Side-chain swaps in a minibinder against TsaB

The site poses a problem of mixed chemistry: its helices present methionine, valine and leucine side chains right beside lysines, arginine and aspartates. A binder has to cover the greasy surface while accommodating charges of both signs. The target is TsaB from an Acholeplasmataceae bacterium, the dimerization subunit of the tRNA threonylcarbamoyltransferase complex, and the binder was a helical protein of 74 residues. All structures and binding changes here were computed from predicted interfaces, and none was measured.

Target sequence: MYRLIIDSSTKVMYVGLTLDLDLIDKKIRIAKRDHAKYLVDEIDQLLKRNDLKIANISEIIVGNGPGSYTGLRVAGMVAKMLAYTKNIILKEVASPFFLTSGYQEKVTGLIDARRNQFFMGTYDNLTTVIPEQIGQLDDFYSDKDFLESRKVLLDEKNYLVDAKKIILKSTIVDDVHSYIPNYIRKTEAERNYDQKSEI

Starting binder: WSDFEILIYILRRLIKMMRREGEPKEFARKLFRFALREMREERRDDDDDDDDDDDDAFRELTEVLREAERLYPR

Co-folded model of the target and the binder:
């Protein structure tokens, strides 16, 4: 069973190809406000170099955020279109979990949300111990799970992916047409930023 | 880019992907039906609608479909 695992919630555009539970190949691109231009091509190139067609893919697992509004829309749209047109099962998983899944200890994934705020989630193996949300770091100083966690500021360099964990934690999207990424809460600044970066 | 411009760009890339894989125009028709459904849902959620942008984007969607039908005859 071949699967695609995809996250574009940050500048890291991650496309992974798995066979059963094993990651067999991946393509990673550091996006420069160009998620829409390259995501489909990255998927296509990954499939082609493995002698696969999209018809060979049984499941797509998409990181559903929180994170970059533009990146989440692009990844969501591509995943929905492929799933609908090729009758592929669509699954989702939280993006901070996706990008920190390779860490073995309790971990908090932090995605810069501008204006001294972060999108975040805290995980202990496959368990979400602090739900995905937005806030300032000092809002969490009283939370024992946050304090005990390894803090990972997710950027071009700081991420670690474990495809098996992503597959095991992912959940089915029952209605592909109604799938909407977890934007959490969008400030006017975040909306304005994403609009400037869409070209 | 508006949401619709992003949709159109993604559609063009997906059609190119299917062209290289030898997929028939049936795939392009499924993409078009999906895109139309997405546009209807987005219009319901838009409080500050500007129909000029929607008309241009819809024209582009139609042109993409017509191009796909010419490139992948039955």
């Amino acid at each position: 069973m071949y699967r695609l695992i995809i996250d574009s919630s940050t500048k890291v555009m991650y496309v992974g190809l798995t066979l059963d539970l094993d990651l067999i190949d991946k393509k990673i691109r550091i996006a420069k406000r160009d998620h829409a231009k390259y995501l489909v091509d990255e998927i296509d190139q990954l499939l082609k170099r493995n002698d696969l067609k999209i018809a060979n893919i049984s499941e797509i697992i998409v990181g559903n955020g929180p994170g970059s509004y533009t990146g989440l829309r692009v990844a969501g749209m591509v995943a929905k279109m492929l799933a609908y047109t090729k009758n592929i099962i669509l699954k989702e998983v939280a993006s901070p979990f996706f990008l920190t899944s390779g860490y073995q200890e309790k971990v908090t994934g932090l995605i810069d949300a501008r204006r001294n705020q972060f999108f975040m989630g805290t995980y202990d193996n496959l368990t979400t111990v602090i739900p995905e949300q937005i806030g300032q770091l000092d809002d969490f100083y009283s939370d024992k799970d946050f304090l005990e966690s390894r803090k990972v500021l997710l950027d071009e360099k700081n991420y670690l992916v474990d495809a098996k964990k992503i597959i095991l934690k992912s959940t089915i999207v029952d209605d592909v047409h109604s799938y909407i990424p977890n934007y959490i809460r969008k400030t006017e600044a975040e909306r304005n930023y994403d609009q400037k970066s869409e070209i | 880019w508006s949401d619709f411009e992003i949709l159109i760009y993604i559609l063009r890339r997906l059609i190119k992907m299917m062209r290289r894989e030898g997929e028939p125009k049936e795939f392009a028709r499924k993409l078009f039906r999906f895109a139309l459904r997405e546009m209807r849902e987005e219009r319901r959620d838009d409080d500050d609608d500007d129909d000029d942008d929607d008309d241009d984007a819809f024209r582009e969607l139609t042109e993409v479909l017509r191009e796909a039908e010419r490139l992948y005859p039955r």

Every swap was made in the binder, on the running best at the time. Its first two helices faced the target.

1. The binder was modified through D3M+R37S+E38Q, and its predicted affinity rose. On helix 1, M3 still lay against target R73 but gave up the aspartate's salt bridge. On helix 2, S37 kept the arginine's hydrogen bond to target H177. Q38 traded a salt bridge with target K80 for a hydrogen bond, and also reached target M77 and the H177 backbone. A neutral amide can both donate and accept hydrogen bonds, which may suit this corner, although no swap was tested alone. All three were carried forward.

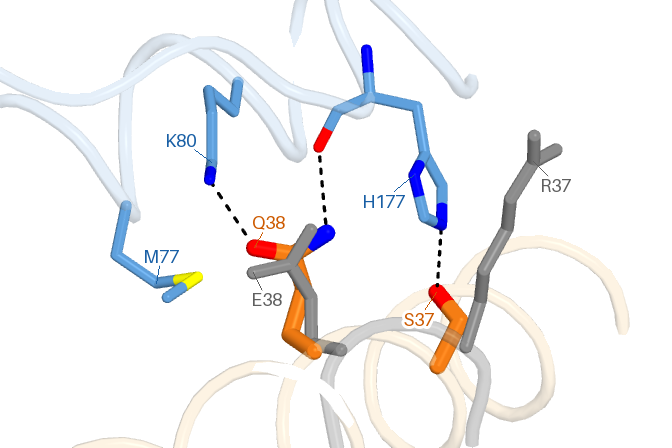
E38Q and R37S beside target M77, K80 and H177, with old side chains gray, new ones orange and target residues blue. Each close-up shows one of several predicted models, with close polar atoms joined by dashes; the description keeps to bonds found in a majority of the models.

2. R13Y+L31S+F34V rendered the binder far less potent at binding than the running best, according to the prediction. Y13 touched target K37 and V40 but lost the salt bridge to target D41. On helix 2, S31 only grazed target M81 and T85, where leucine had packed, and V34 lost the phenylalanine's contacts with target M81 and H177. Shrinking two neighboring hydrophobic side chains probably left M81 poorly covered. The variant was dropped.

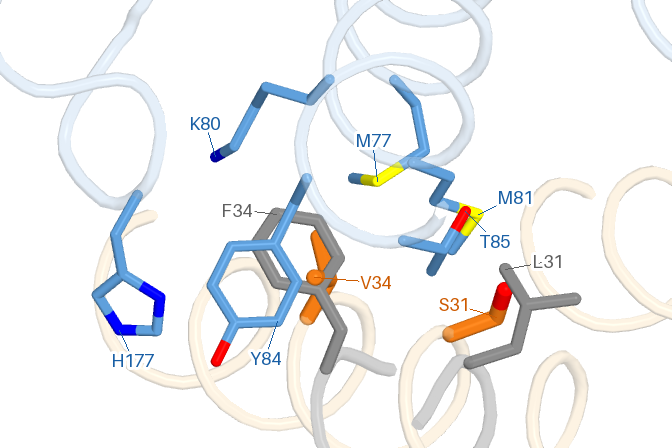
F34V and L31S with target M77, K80, M81, Y84, T85 and H177.

3. Predicted binding by the R13H+F34W+A35L variant trailed far behind that of the running best. No reliable bound arrangement emerged, so there were no new contacts to inspect. F34 had rested against target K80, M81, Y84 and H177, with binder A35 just brushing M81. Enlarging both may have crowded that surface, but the effect could not be separated from replacing R13. None was kept.

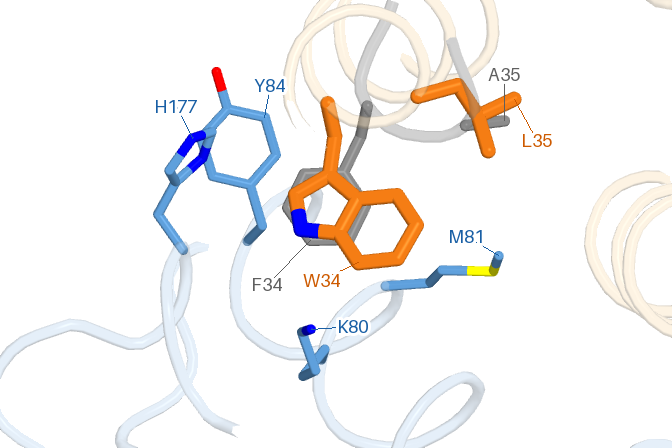
F34W and A35L near target K80, M81, Y84 and H177.

4. The binder was changed by R20E+F34I+Q38R, and predicted binding was impaired. On helix 1, E20 gained a salt bridge to target K48 but faced target D44, the arginine's former partner, with a like charge. I34 lost target K80 and H177. R38 brought positive charge near target R73 and K80 and lost the glutamine's hydrogen bonds. Repulsion and reduced packing could both have contributed, and the running best stood.

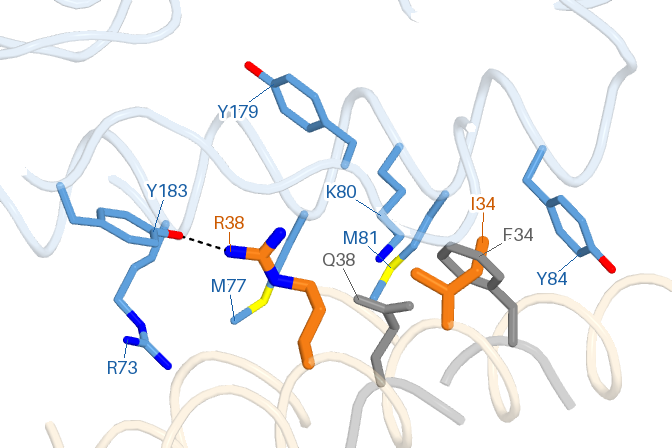
F34I and Q38R among target R73, M77, K80, M81 and Y84.

5. With Y9L+E21V+L31D, predicted affinity fell sharply. The model could not place the variant with confidence. Previously, Y9 had touched target K37, E21 had hydrogen-bonded to the backbone of target I54, and L31 had covered target M81 and T85. Burying a carboxylate against methionine is costly, so L31D was a plausible but unproven cause. The swaps were discarded.

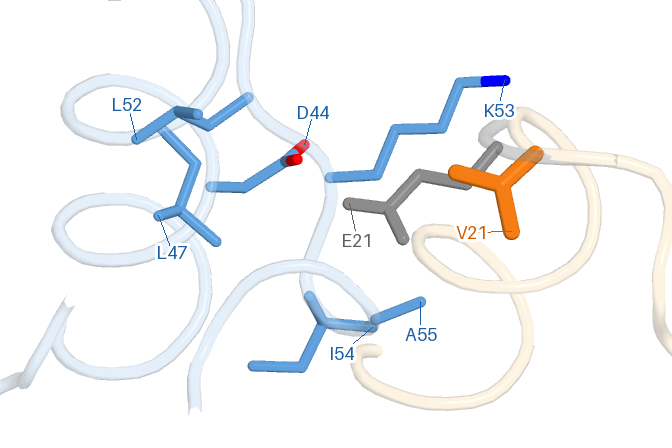
E21V near target D44, K53, I54 and A55.

6. Y9D left the binder about equally potent in predicted binding. The tyrosine on helix 1 had leaned on target K37, whereas aspartate scarcely reached it or target A36. Binder R13 picked up contacts with K37, perhaps compensating. The ring seemed dispensable here, but with nothing gained, Y9 stayed.

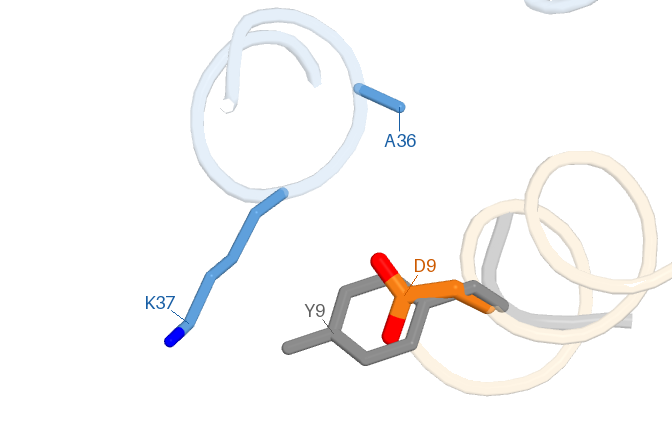
Y9D beside target A36 and K37.

7. Modelled binding by the M18K variant fell well short of the running best. Methionine, late in helix 1, had packed against target K86, and lysine put a second positive charge beside it. The salt bridge from binder E23 to K86 also disappeared. This lone swap suggested that position 18 tolerates positive charge poorly, and M18 was retained.

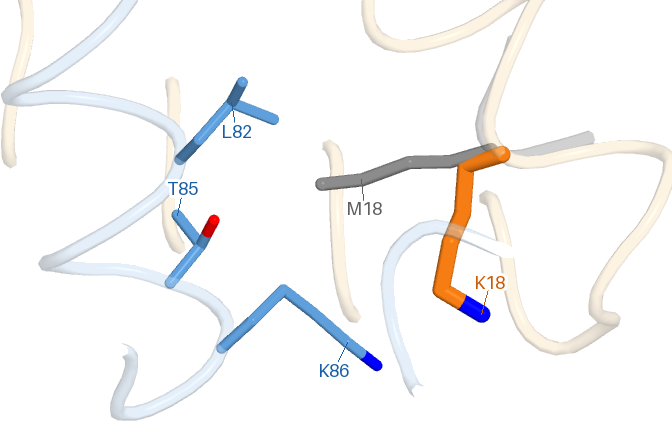
M18K with target L82, T85 and K86.

8. The next change was L7W+M17L+E42Q, and what followed was weaker predicted binding. W7 added target M81 to its contact with target M77, but L17 lost target I54 and Q42 lost a salt bridge to target R73. Binder Q38 also slipped off M77. Methionine's longer, flexible chain may reach I54 more easily than leucine does, though any of the three swaps could have mattered. They were set aside.

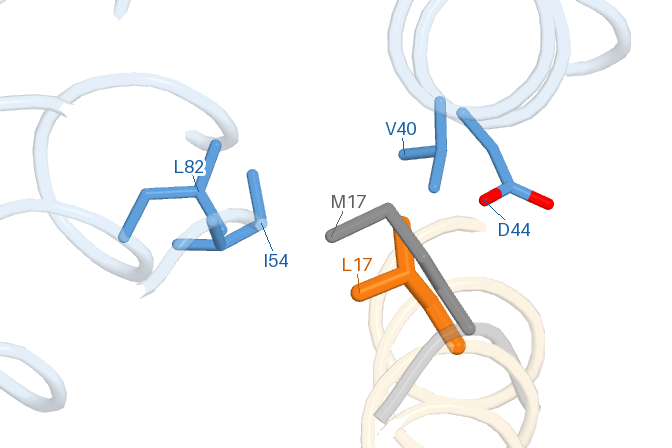
M17L with target V40, D44, I54 and L82.

9. Through E21Q alone, the binder's predicted affinity rose. Glutamate at the end of helix 1 had sat close to target D44, acid against acid. Glutamine hydrogen-bonded to D44 instead, while preserving the hydrogen bonds to target K53 and the I54 backbone. Binder M17 also regained target V40. The likely lesson was that an amide removed repulsion while keeping nearly the same shape. This became the running best.

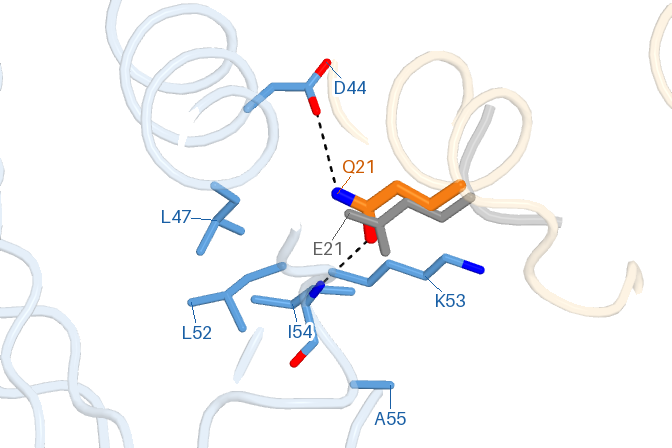
E21Q with target D44, K53, I54 and A55.

10. I10V+R13H+K25L made the binder more potent than the running best in computed binding. V10 kept target M77 and V78, exchanging target V74 for M81, while binder W1 picked up V74 and a hydrogen bond to target R73. H13 stayed on target V40 without the D41 salt bridge, and position 25 had no stable target contact either way. Helix 1 may have settled differently, but no single swap could be credited. Evidently R13H, also present in variant 3, was tolerable in this company. All three were adopted.

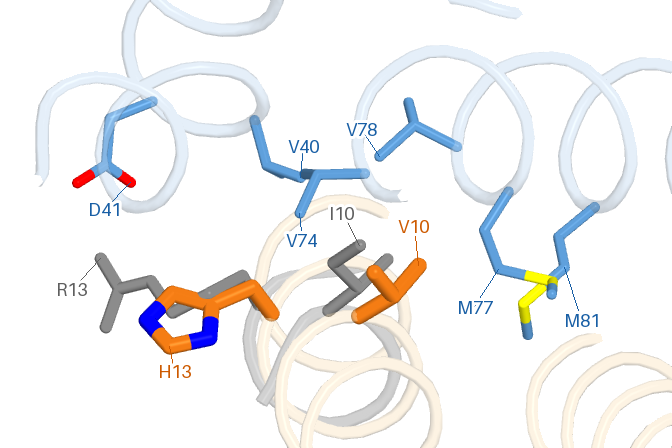
I10V and R13H with target V40, D41, V74, M77, V78 and M81.

11. Predicted binding by the V10S+R20K+E23I variant resembled that of the running best. S10 retained only target M81, K20 lost the salt bridge to target D44, and I23, in the loop after helix 1, lost the one to target K86. New contacts from binder W1 to target T70 and binder Y9 to target V40 may have offset this. Neither salt bridge looked essential, but the variant was not adopted.

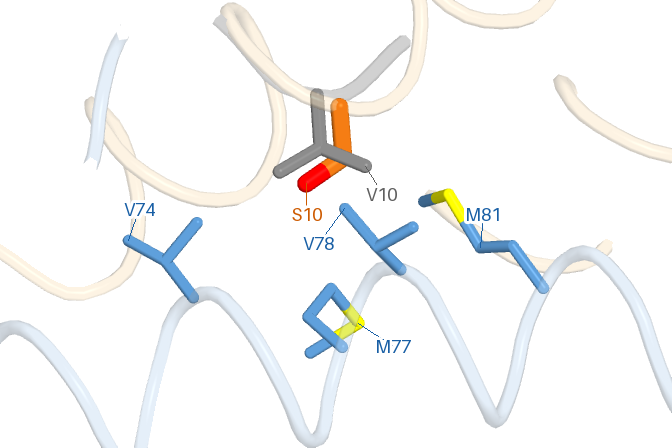
V10S beside target V74, M77, V78 and M81.

12. The binder was changed by L7I, and predicted binding was enhanced. Both side chains packed from helix 1 onto target M77. Elsewhere, binder H13 gained target K37, while binder W1 and Y9 lost some contacts. Isoleucine branches closer to the backbone and may fit better, but the contacts did not explain the gain. I7 was carried forward.

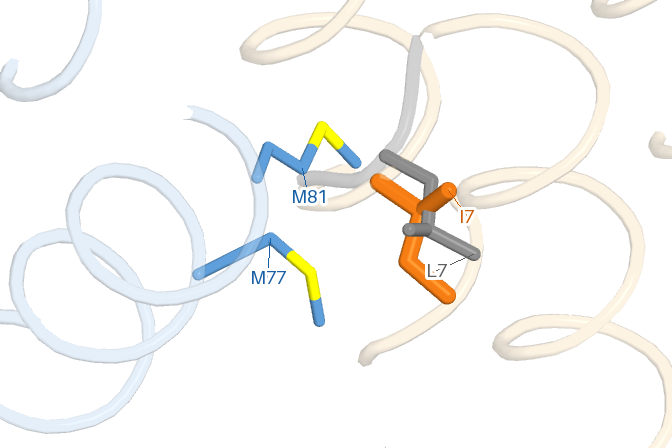
L7I with target M77 and M81.

13. After L14K+M17T+E23Q, predicted affinity dropped steeply. No trustworthy docked structure was obtained. L14 had nestled against target V40, M81 and L82, and M17 had spanned target V40, I43, D44 and I54. A charge and a short polar side chain would probably suit this largely greasy patch badly. Losing the E23 salt bridge seemed a lesser suspect, given variant 11. The running best was unchanged.

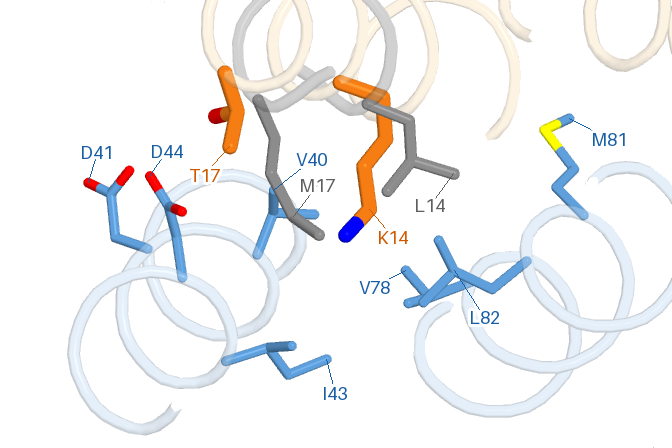
L14K and M17T, laid onto the earlier design's pose, with target V40, I43, D44, M81 and L82.

14. I15L+M18F+D53E left predicted binding potency roughly level with the running best. Binder positions 15 and 53 made no lasting target contact before or after. F18 reached target I54, L82 and T85 as well as the methionine's partner, K86. Position 18 apparently had room for a ring, but the broader contact brought no net benefit, and the swaps were not kept.

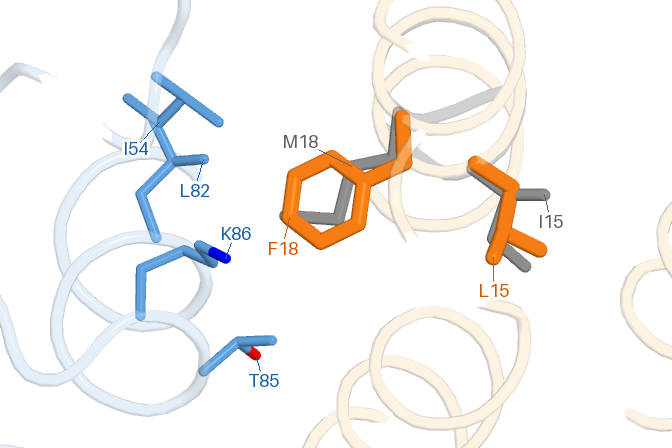
M18F and I15L with target I54, L82, T85 and K86.

15. Computed binding by the L11I+Q21V+F27M variant trailed that of the running best. Position 11 only skimmed target M81 either way. V21 lost the hydrogen bonds to target D44, K53 and I54, and M27 on helix 2 made only glancing contact with target K86, where phenylalanine had packed. Valine's lack of a polar tip was a likely cost, though F27M may have shared the blame. The variant was dropped.

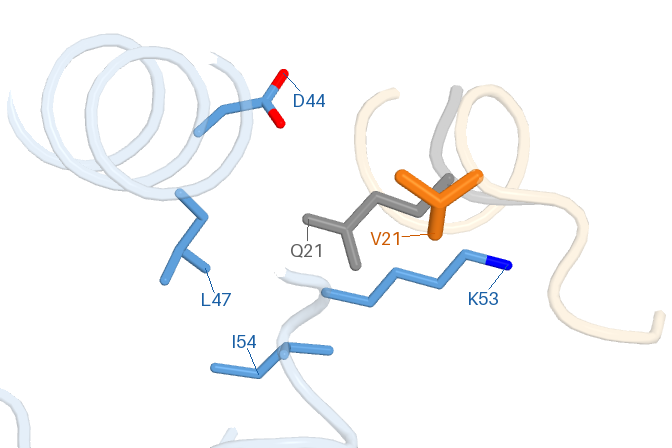
Q21V with target D44, L47, K53 and I54.

The overall best was variant 12, carrying D3M+L7I+I10V+R13H+E21Q+K25L+R37S+E38Q. Its predicted binding was far better than that of the starting design, and its interface was modelled with confidence.

Final binder: WSMFEIIIYVLRHLIKMMRRQGEPLEFARKLFRFALSQMREERRDDDDDDDDDDDDAFRELTEVLREAERLYPR

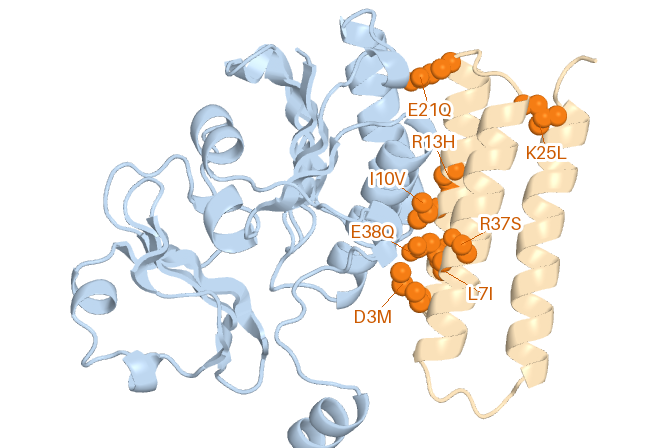
The final complex, with the target pale blue, the binder pale orange and side chains that differ from the start as orange spheres.

For this target, the predictions favored a hydrophobic center. Binder I7, V10, L14 and M17 covered the surface from target M77 and M81 across to V40 and I54, while binder L31 and F34 covered target M81, Y84 and T85. Every variant that replaced L14, M17, L31 or F34 fared worse, though always alongside other swaps. Binder positions 9, 10, 20 and 23 appeared more forgiving.

At the edges, the predictions favored neutral hydrogen-bonding side chains: glutamine at binder position 21 beside target D44 and, with less direct evidence, at 38 beside target K80 and H177. Binder position 18 did best with an uncharged, hydrophobic side chain. They argued against charges in the greasy center, resizing F34, and placing like charges next to target D44, K80 or K86.